Designing a Minibinder Against a Bacterial NRDE Family Protein

What is the target? It is a bacterial NRDE family protein, and the sequence shown may be just one domain of it. The binder is a minibinder of 69 residues. All structures and outcomes here are computed predictions, and nothing has been measured.

Target sequence: MCLILLAHSVSPNFPLILLANRDEDHARPTAAAHFWPDEKEVLAGRDLVANGTWLGINRTGRWAAVSNLRCFTSHITDQKSRGHLVKDFLTTMSPVGSFVTQQRNNGYQYNGYNLLLGQIDLSRPEVVYLTNAKSQAVNLPPGIYGLSNHTLGTDESRVIKGKCQLKSMLKKEHIEEKQLLDIMKQLDDDTESSIFVANSDYGTRSTTLILVKRDGSTLLMERTYYSTNGATPDKDSDVTFQFRIRPR
Starting binder sequence: MKRKLINIKDLSPEERVALVKEKLKALKSGKGGDPDDLSFFEDFLTPKQKRLIKRLRTNPAALAAFRKE

This is the structural model for those sequences.
Amino acid sequence: MCLILLAHSVSPNFPLILLANRDEDHARPTAAAHFWPDEKEVLAGRDLVANGTWLGINRTGRWAAVSNLRCFTSHITDQKSRGHLVKDFLTTMSPVGSFVTQQRNNGYQYNGYNLLLGQIDLSRPEVVYLTNAKSQAVNLPPGIYGLSNHTLGTDESRVIKGKCQLKSMLKKEHIEEKQLLDIMKQLDDDTESSIFVANSDYGTRSTTLILVKRDGSTLLMERTYYSTNGATPDKDSDVTFQFRIRPR
Amino acid sequence: MKRKLINIKDLSPEERVALVKEKLKALKSGKGGDPDDLSFFEDFLTPKQKRLIKRLRTNPAALAAFRKE
């Protein structure tokens, strides 16, 4: 997972806008977003190597996203996969705060991560940022956030660029899903500034949009990028899911 | 006492090599984590180690064979 953009409680029409690019080796087996047969409430793509996910939402309005945090590794040799953090949050009935407390105690069991945890709620929406590299858990106020492979708030060129473009989009009277997805497709010759990563072996494998309206109507769109000849991706395909968030 | 993560920037070159070997050994034994756990050492990996890690990260059958060696 390489770039997450979040609009938390700043749009009059959308309590949540979440965009994420997953950058990965082209050959790493992955299932596109679907409702999981073994965890029926979970809507997410699935990493078929570790059997976790980088981003998902459930039918009660819980969502989570994880990114790798560079330079920080666990001292133990049997560490857990960070993709299980997202799955575990989406499948637990524990309050957000209780889950956060548990993970702050258990952070040493994982390599370095950034974790965003959300609960959609009409009166008390929650978004929490957590990293295991520091004793840090932060309730995020309403705002626009960007996160990559450094801690939240680090000045990274593609994070700054993505946040600015999302902010500009939110000024428009009508926001179209394809315009939101287009933010995440922007290539730059300077790879440090590039939102979309396009190399022959490695790059942006998928873009996911989660869009939640005030009445609880939820849209997940995921675009998967493919290569037809083992080179730079030259095709894509989309999946789309719609449901209404139910009270717990 | 809670243990902190290792910031690999604080390790000596010798300590980095030793940690990579230790994590590869754990991965081979089937007790180690996801092969992705070594991506943080990419700048410190030999070309042979990089090719091995990439193969193991993308091919579950290759990972299973590696653990049987």
């Amino acid at each position: 997972m390489c770039l997450i953009l979040l609009a938390h409680s700043v749009s009059p029409n959308f309590p949540l806008i979440l965009l994420a690019n997953r950058d990965e080796d082209h050959a790493r087996p992955t299932a596109a977003a679907h409702f999981w047969p073994d965890e029926k409430e979970v809507l997410a793509g699935r990493d078929l190597v570790a059997n976790g996910t980088w981003l998902g939402i459930n039918r009660t309005g819980r969502w989570a996203a994880v990114s790798n945090l560079r330079c920080f590794t666990s001292h133990i040799t049997d560490q857990k996969s960070r993709g299980h953090l997202v799955k575990d949050f989406l499948t637990t009935m524990s309050p957000v705060g209780s889950f956060v407390t548990q993970q702050r105690n258990n952070g040493y069991q994982y390599n370095g991560y950034n974790l965003l945890l959300g609960q959609i709620d009409l009166s008390r929406p929650e978004v929490v940022y957590l990293t295991n590299a520091k004793s840090q858990a932060v309730n995020l106020p309403p705002g626009i956030y960007g996160l990559s492979n450094h801690t939240l708030g680090t000045d990274e060129s593609r994070v700054i660029k993505g946040k600015c473009q999302l902010k500009s989009m939110l000024k428009k009277e009508h926001i179209e899903e394809k315009q939101l997805l287009d933010i995440m497709k922007q290539l730059d010759d300077d790879t440090e500034s590039s939102i979309f990563v396009a190399n022959s072996d490695y790059g942006t494998r998928s873009t996911t949009l989660i869009l939640v309206k005030r009445d609880g109507s939820t849209l997940l769109m995921e675009r998967t990028y493919y290569s037809t000849n083992g080179a730079t991706p030259d095709k894509d395909s989309d999946v789309t899911f719609q449901f209404r968030i139910r009270p717990r | 006492m809670k243990r902190k993560l290792i910031n690999i920037k604080d390790l000596s070159p010798e300590e980095r090599v030793a940690l990579v070997k230790e994590k590869l050994k754990a991965l081979k034994s089937g007790k180690g984590g996801d092969p992705d756990d070594l991506s943080f050492f990419e700048d410190f990996l030999t070309p042979k180690q990089k090719r091995l890690i990439k193969r193991l990260r993308t091919n579950p059958a290759a990972l299973a064979a590696f653990r049987k060696e």

What does the site offer? Its centre is a long target loop, L69 to S81, with C71, F72, T73 and H75 along it. To one side lie Y108, N111 and N132. To the other lie the acids E24, D25 and D201, with R28 close by, while R82 adds a positive charge at the loop's end. The starting binder lays its first loop, L5 to K9, along C71 to H75. Its helix 1 reaches S74 to T77 through K23, helix 2 brings F40 and D37, and helix 3 sets K54 and R57 among the acids. This design is the first baseline, and each variant is compared with the baseline of its moment.

1. What if a binder loop residue turns from greasy to charged, L5->R, while helix 2 takes D36->Y? Predicted affinity falls sharply, and the baseline stays. L5 packs on the target's F72, T73, S74 and N132; R5 keeps only N132, with a hydrogen bond to its backbone. Y36 gains packing on E24 and R28, where D36 only brushes R82. A likely reason is that a charged side chain is a poor replacement for leucine beside F72, though the two mutations are not separated.

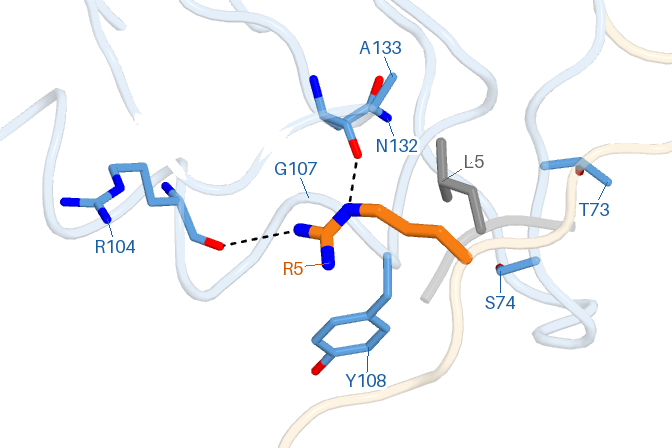
Close-up of L5->R, with the old side chain in gray, the new one in orange and target residues including T73, Y108 and N132 in blue. Throughout, dashed lines are the polar contacts of just the one model drawn; the text goes by what most predictions agree on, which may be fewer bonds.

2. Does the binder's first loop tolerate K2->P/I8->R? The pair is predicted to be harmless: affinity stays about level, and neither mutation is carried forward. K2 has no steady partner on the target, and P2 merely grazes Y108. I8 pairs backbone to backbone with C71 and packs on it, and R8 does the same. The pairing probably survives because it does not depend on the side chain.

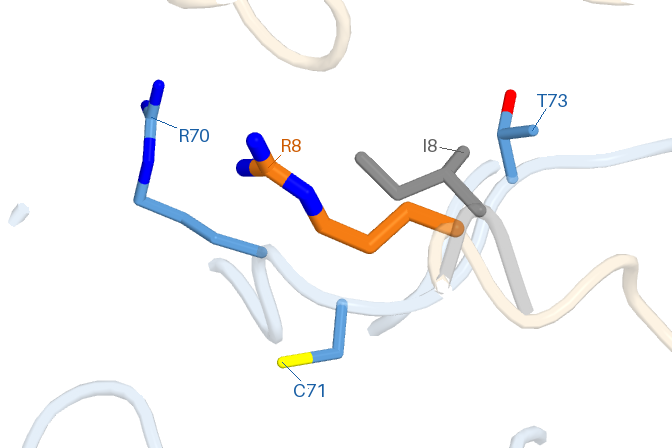
Close-up of I8->R with the target's R70, C71 and T73.

3. If a positive charge is tried at position 5, why not a negative one? Consider L5->E, joined by K23->R in helix 1. This variant is predicted to be very harmful, so the baseline is unchanged. E5 loses the packing on F72 and only skims T73, S74, N132 and A133. R23 still hydrogen-bonds to the backbone of S74 and adds bonds to T73 and Q79, but K23's bond to the backbone of I76 is gone. The charge on E5 presumably suits this surface badly, although R23 may share the blame.

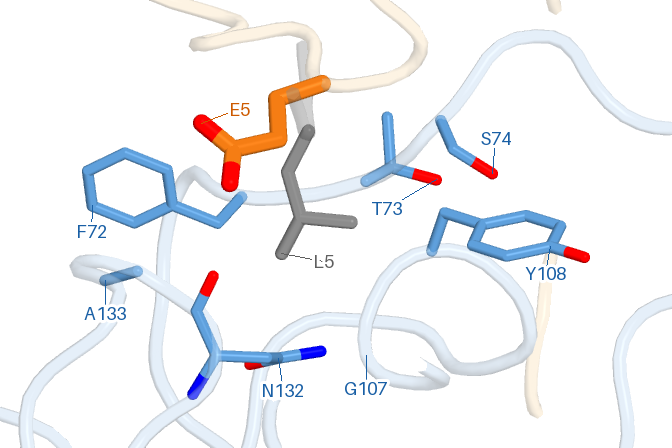
Close-up of L5->E with target residues including F72, T73, S74 and N132.

4. Can another flexible, greasy side chain stand in for leucine? The variant L5->M/K23->T asks this while shortening the lysine. Predicted affinity falls, clearly but less than in the most damaging cases, and the baseline holds. M5 keeps all of L5's packing and adds N111. T23 has no steady contact, whereas K23 hydrogen-bonds to the backbone of S74 and I76. Threonine is short and uncharged, which may explain the loss, but the pair leaves methionine's own effect unknown.

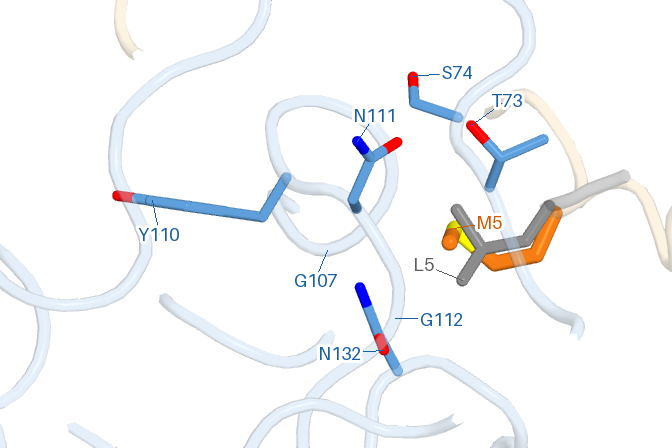
Close-up of L5->M with target residues including T73, S74, N111 and N132.

5. Would an aromatic ring at position 5 do more, with D36->V alongside L5->F? The pair is predicted to be harmful, and the baseline remains. Yet F5 touches plenty: F72, T73, Y108, N111, G112, N132 and A133. Elsewhere, F40 lets go of T73, and V36 only grazes E24 where D36 grazes R82. Valine has no charge to offer R82, which may matter a little. Otherwise the contacts do not account for the fall.

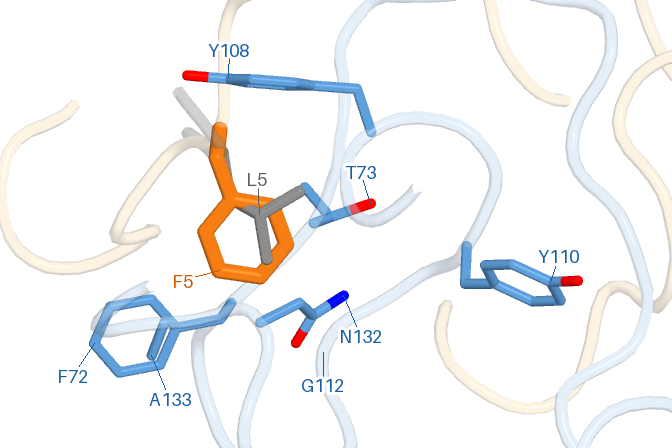
Close-up of L5->F with target residues including F72, T73, Y108 and N132.

6. What do K23->E and F40->I do together, one reversing a charge in helix 1 and the other trimming a ring in helix 2? Predicted affinity drops steeply, and neither mutation is kept. E23 bonds to Q79 instead of to the backbone of S74 and I76. F40 packs on L69, R70, F72, T73 and N111, while I40 keeps only T73. The reversed charge at 23 is one plausible cause, since lysine's bonds go with it, but the shares of the two mutations cannot be told apart.

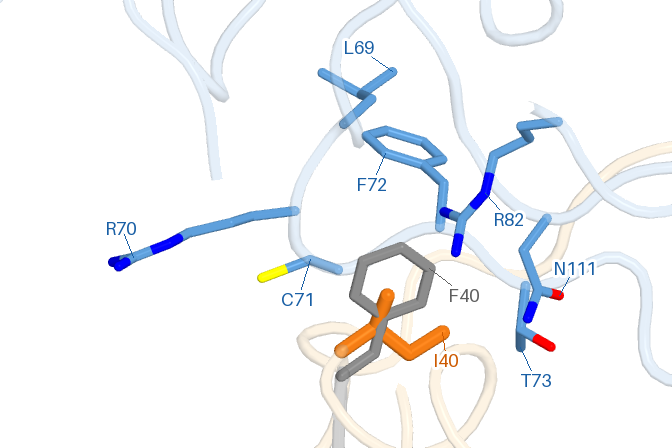
Close-up of F40->I with target residues including L69, R70, F72, T73 and N111.

7. Are the acids around the start of helix 2 replaceable? Here D34->Y is paired with D37->L. The variant is predicted to be harmful, and the baseline stands. Y34 swaps D34's salt bridge with R28 for a hydrogen bond and packing, keeps A50, and removes a like charge near D47. L37 loses the hydrogen bond and packing that D37 has with N111. Leucine's side chain cannot hydrogen-bond, which offers a modest explanation for part of the fall.

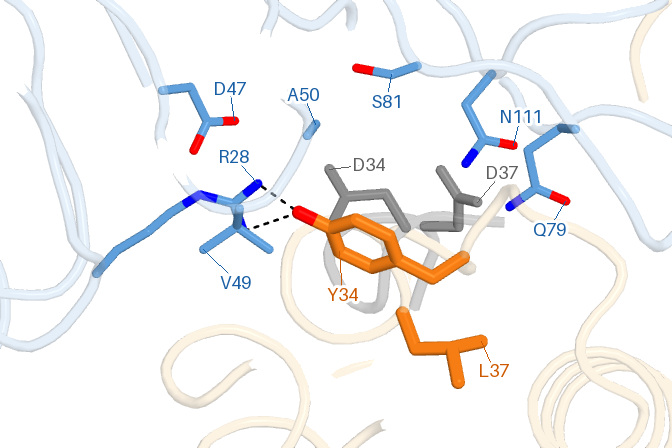
Close-up of D34->Y/D37->L with target residues including R28, D47, A50 and N111.

8. What if F40 becomes an acid, F40->D, while A64->E changes a residue in helix 4? This variant is predicted to be helpful, and both mutations go forward as the new baseline. D40 gives up the phenylalanine's broad packing for a salt bridge with R82 and a hydrogen bond to N68. Residue 64 has no steady target contact before or after. D34 loses its salt bridge with R28, while F41 now packs on C71 and T73. A negative charge facing R82 is a sensible reason, but A64->E is not tested apart from it.

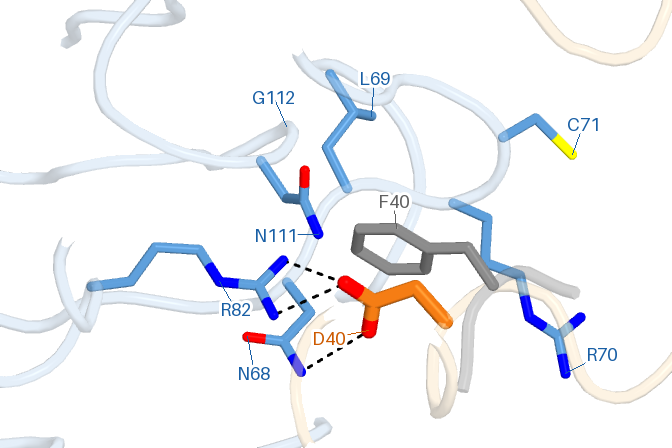
Close-up of F40->D with target residues including N68, R70, R82 and N111.

9. How does the acidic side of the site respond to R57->E/T58->R in helix 3? Predicted affinity falls, and the baseline keeps R57 and T58. R57 holds salt bridges with E24 and D25; E57 sits near E24 with the same charge and bridges R28 instead. R58 gains salt bridges with D25 and D201 but loses T58's packing on R28. Farther off, D40 drops its hydrogen bond to N68. Putting a negative charge beside E24 is probably costly, and the new arginine does not make up for it.

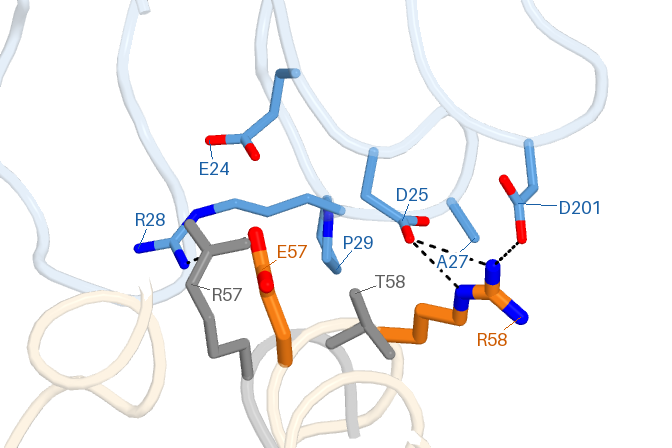
Close-up of R57->E/T58->R with target residues including E24, D25, R28 and D201.

10. Does phenylalanine at position 5 fare differently on the new baseline? This time L5->F comes with L19->Q in helix 1. The pair is predicted to be very harmful, and the baseline is kept. F5 packs on G107, Y108 and N132, leaving F72, T73 and S74 behind. Q19 loses a faint touch on T73, and D40 no longer reaches N68. The ring's greater size may prevent it from filling leucine's place, though L19->Q clouds the reading.

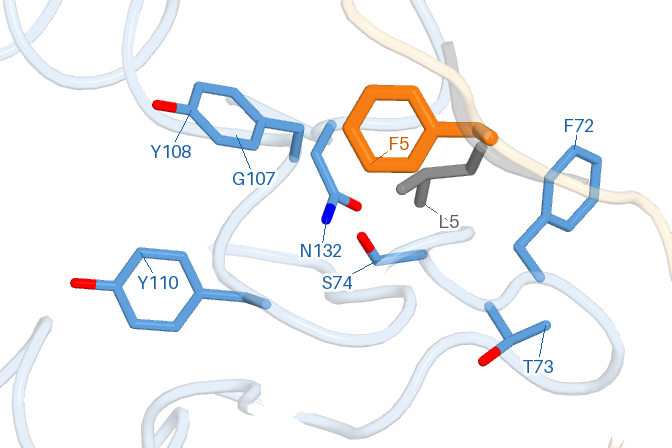
Close-up of L5->F with target residues including F72, T73, Y108 and N132.

11. Is an aromatic residue welcome near Y108? Try R3->F in the first loop, with D43->F in the loop after helix 2. Predicted affinity falls, and neither mutation stays. F3 packs on G107 and Y108 but loses the hydrogen bond R3 makes to Y108. F43 gives up D43's light touch on R70. K23 gains bonds to Q79 and the backbone of I76, while D40 loses N68. Phenylalanine's side chain cannot replace arginine's hydrogen bond, which may be part of the cost.

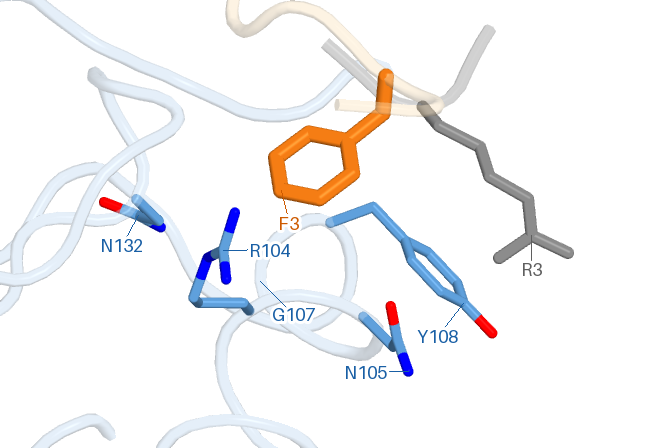
Close-up of R3->F with target residues including G107, Y108 and N132.

12. What is the ring at position 41 worth? The variant F41->A/D43->E removes it and lengthens a nearby acid. It is predicted to be harmful, so the baseline keeps both original residues. F41 packs on C71 and T73, and A41 reaches neither. E43 stays lightly against R70 and adds a brush with C71. Alanine is probably too small to cover the patch, even though E22 and K23 gain contacts elsewhere.

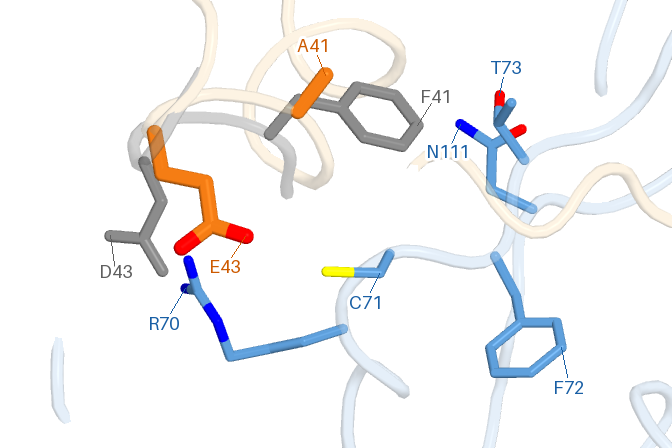
Close-up of F41->A/D43->E with target residues including R70, C71 and T73.

13. Could position 5 simply be small? L5->A tests that, together with K9->R. Predicted affinity falls a long way, and the baseline does not move. A5 still packs on F72 and N132 and pairs backbone to backbone with N132, but T73 and S74 are lost. R9 packs on C71 just as K9 does. I6 also loses its packing on T73. Alanine's small size is the likeliest reason, with the usual caution about a paired change.

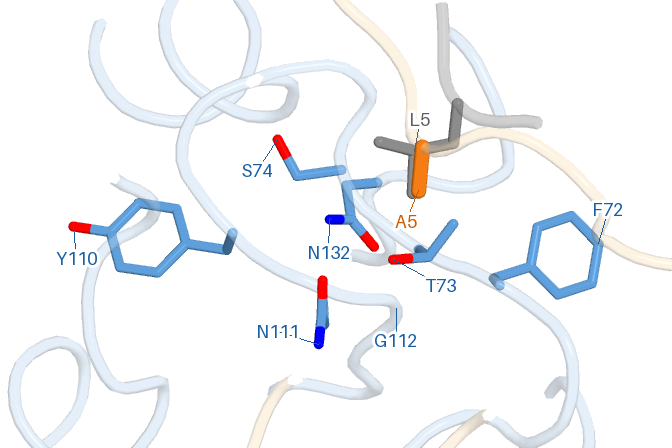
Close-up of L5->A with target residues including F72, T73, S74 and N132.

14. What about rings at two lysine positions, K9->F and K23->H? The pair is predicted to be very harmful, and both lysines remain in the baseline. F9 keeps the packing on C71. H23 trades K23's hydrogen bond and packing on T73 for a bond to Q79. D34 regains its salt bridge with R28, but D36 loses its own, and D40 loses N68. Histidine is shorter than lysine and less reliably charged, which may weaken the hold on this loop.

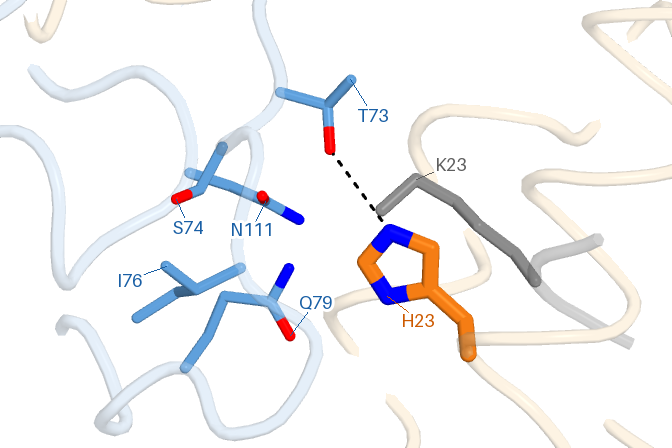
Close-up of K23->H with target residues including T73, S74, I76 and Q79.

15. What follows when the first loop is stiffened by N7->P and helix 3 takes K54->R? Predicted affinity rises, and both mutations join the baseline. P7 packs on F72 as N7 does. R54 makes a salt bridge with D25, where K54 has one with D201. K23 now hydrogen-bonds to Q79 and the backbone of I76, although I6 and K9 each lose some packing. Arginine keeps the positive charge among the acids, a reasonable inference for part of the gain, but proline's share is unknown.

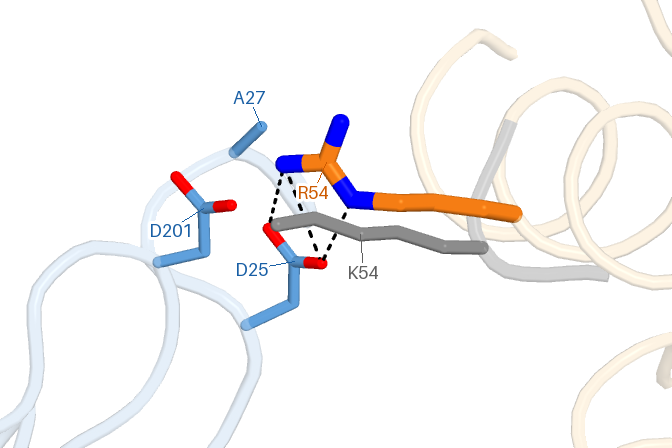
Close-up of K54->R with the target's D25, A27 and D201.

16. Can helix 1 take a longer polar residue, A26->Q, while helix 2 takes a proline, S39->P? Predicted affinity falls heavily, and the baseline is unchanged. Q26 still packs on T77, and residue 39 has no steady target contact either way. The change shows next door: D40 loses its salt bridge with R82 and its packing on R70. Proline fits poorly within a helix, so it may disturb D40's setting, but A26->Q is not cleared.

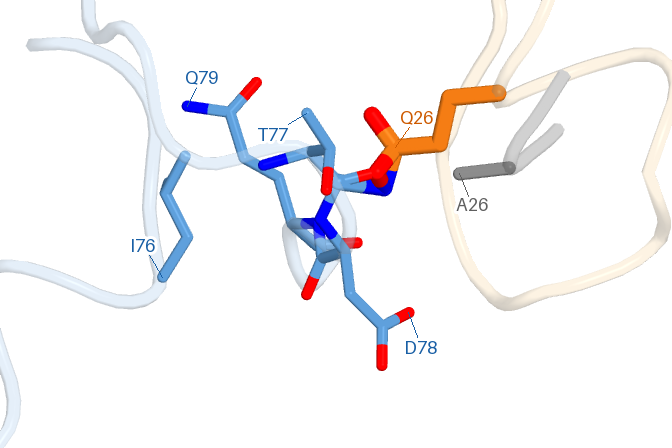
Close-up of A26->Q with the target's I76, T77, D78 and Q79.

17. How much do small trims of greasy side chains matter, as in I6->V/F41->L? The pair is predicted to be very harmful, and neither mutation is adopted. V6 keeps I6's backbone pairing with T73 and its packing on H75, and L41 still packs on T73. R54 even regains D201. The losses lie elsewhere: K31 from D78, D34 from A50 and P35 from V49. These contacts do not explain so large a fall.

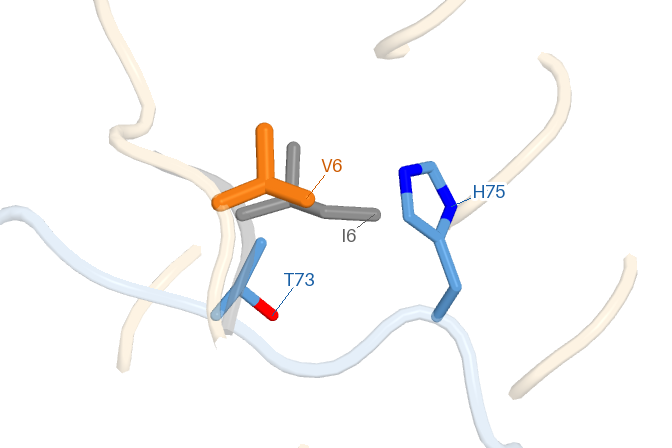
Close-up of I6->V with the target's T73 and H75.

Which design stands at the end? It is the starting binder carrying F40->D, A64->E, N7->P and K54->R, and its predicted affinity is far above the start's.

Final binder sequence: MKRKLIPIKDLSPEERVALVKEKLKALKSGKGGDPDDLSDFEDFLTPKQKRLIRRLRTNPAALEAFRKE

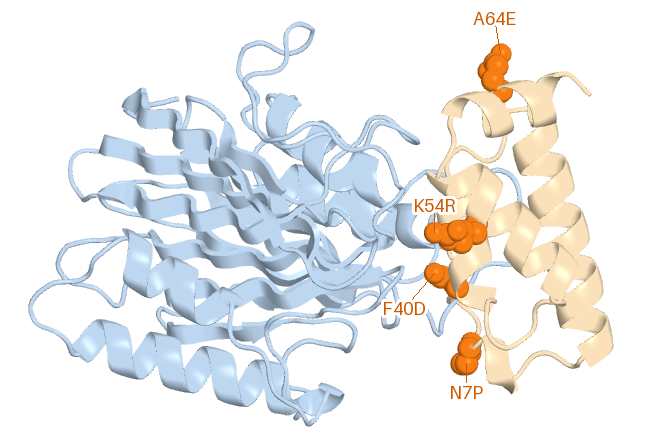
The whole final complex, with the target in pale blue, the binder in pale orange and the side chains that differ from the start as orange spheres.

What, then, does this target want from a binder? Along F72, T73 and N132, the predictions favor leucine at position 5. Arginine, glutamate, methionine, phenylalanine and alanine all accompany a fall there, though always with a second mutation. I6 and F41 look best left as they are, since even the modest trims made together are predicted to be costly. I8 matters more for its backbone pairing with C71, and its side chain seems freer.

At position 23 the predictions favor lysine, which in the final model bonds to Q79 and to the backbone of S74 and I76. Arginine, threonine, glutamate and histidine all come with losses, again in pairs. Near R82 and N68, acids suit helix 2: D36, D37 and D40 all reach R82 in the final model, and the aspartate at 40 arrives with a predicted gain. Opposite E24 and D25, helix 3 wants positive charge, from R57 and R54.

What should be avoided? The predictions advise against charge or a very small side chain at position 5, a negative charge at 23 or 57, and, more tentatively, proline at 39. They also warn against counting contacts alone, because a side chain that touches more of the target can still come with a predicted loss.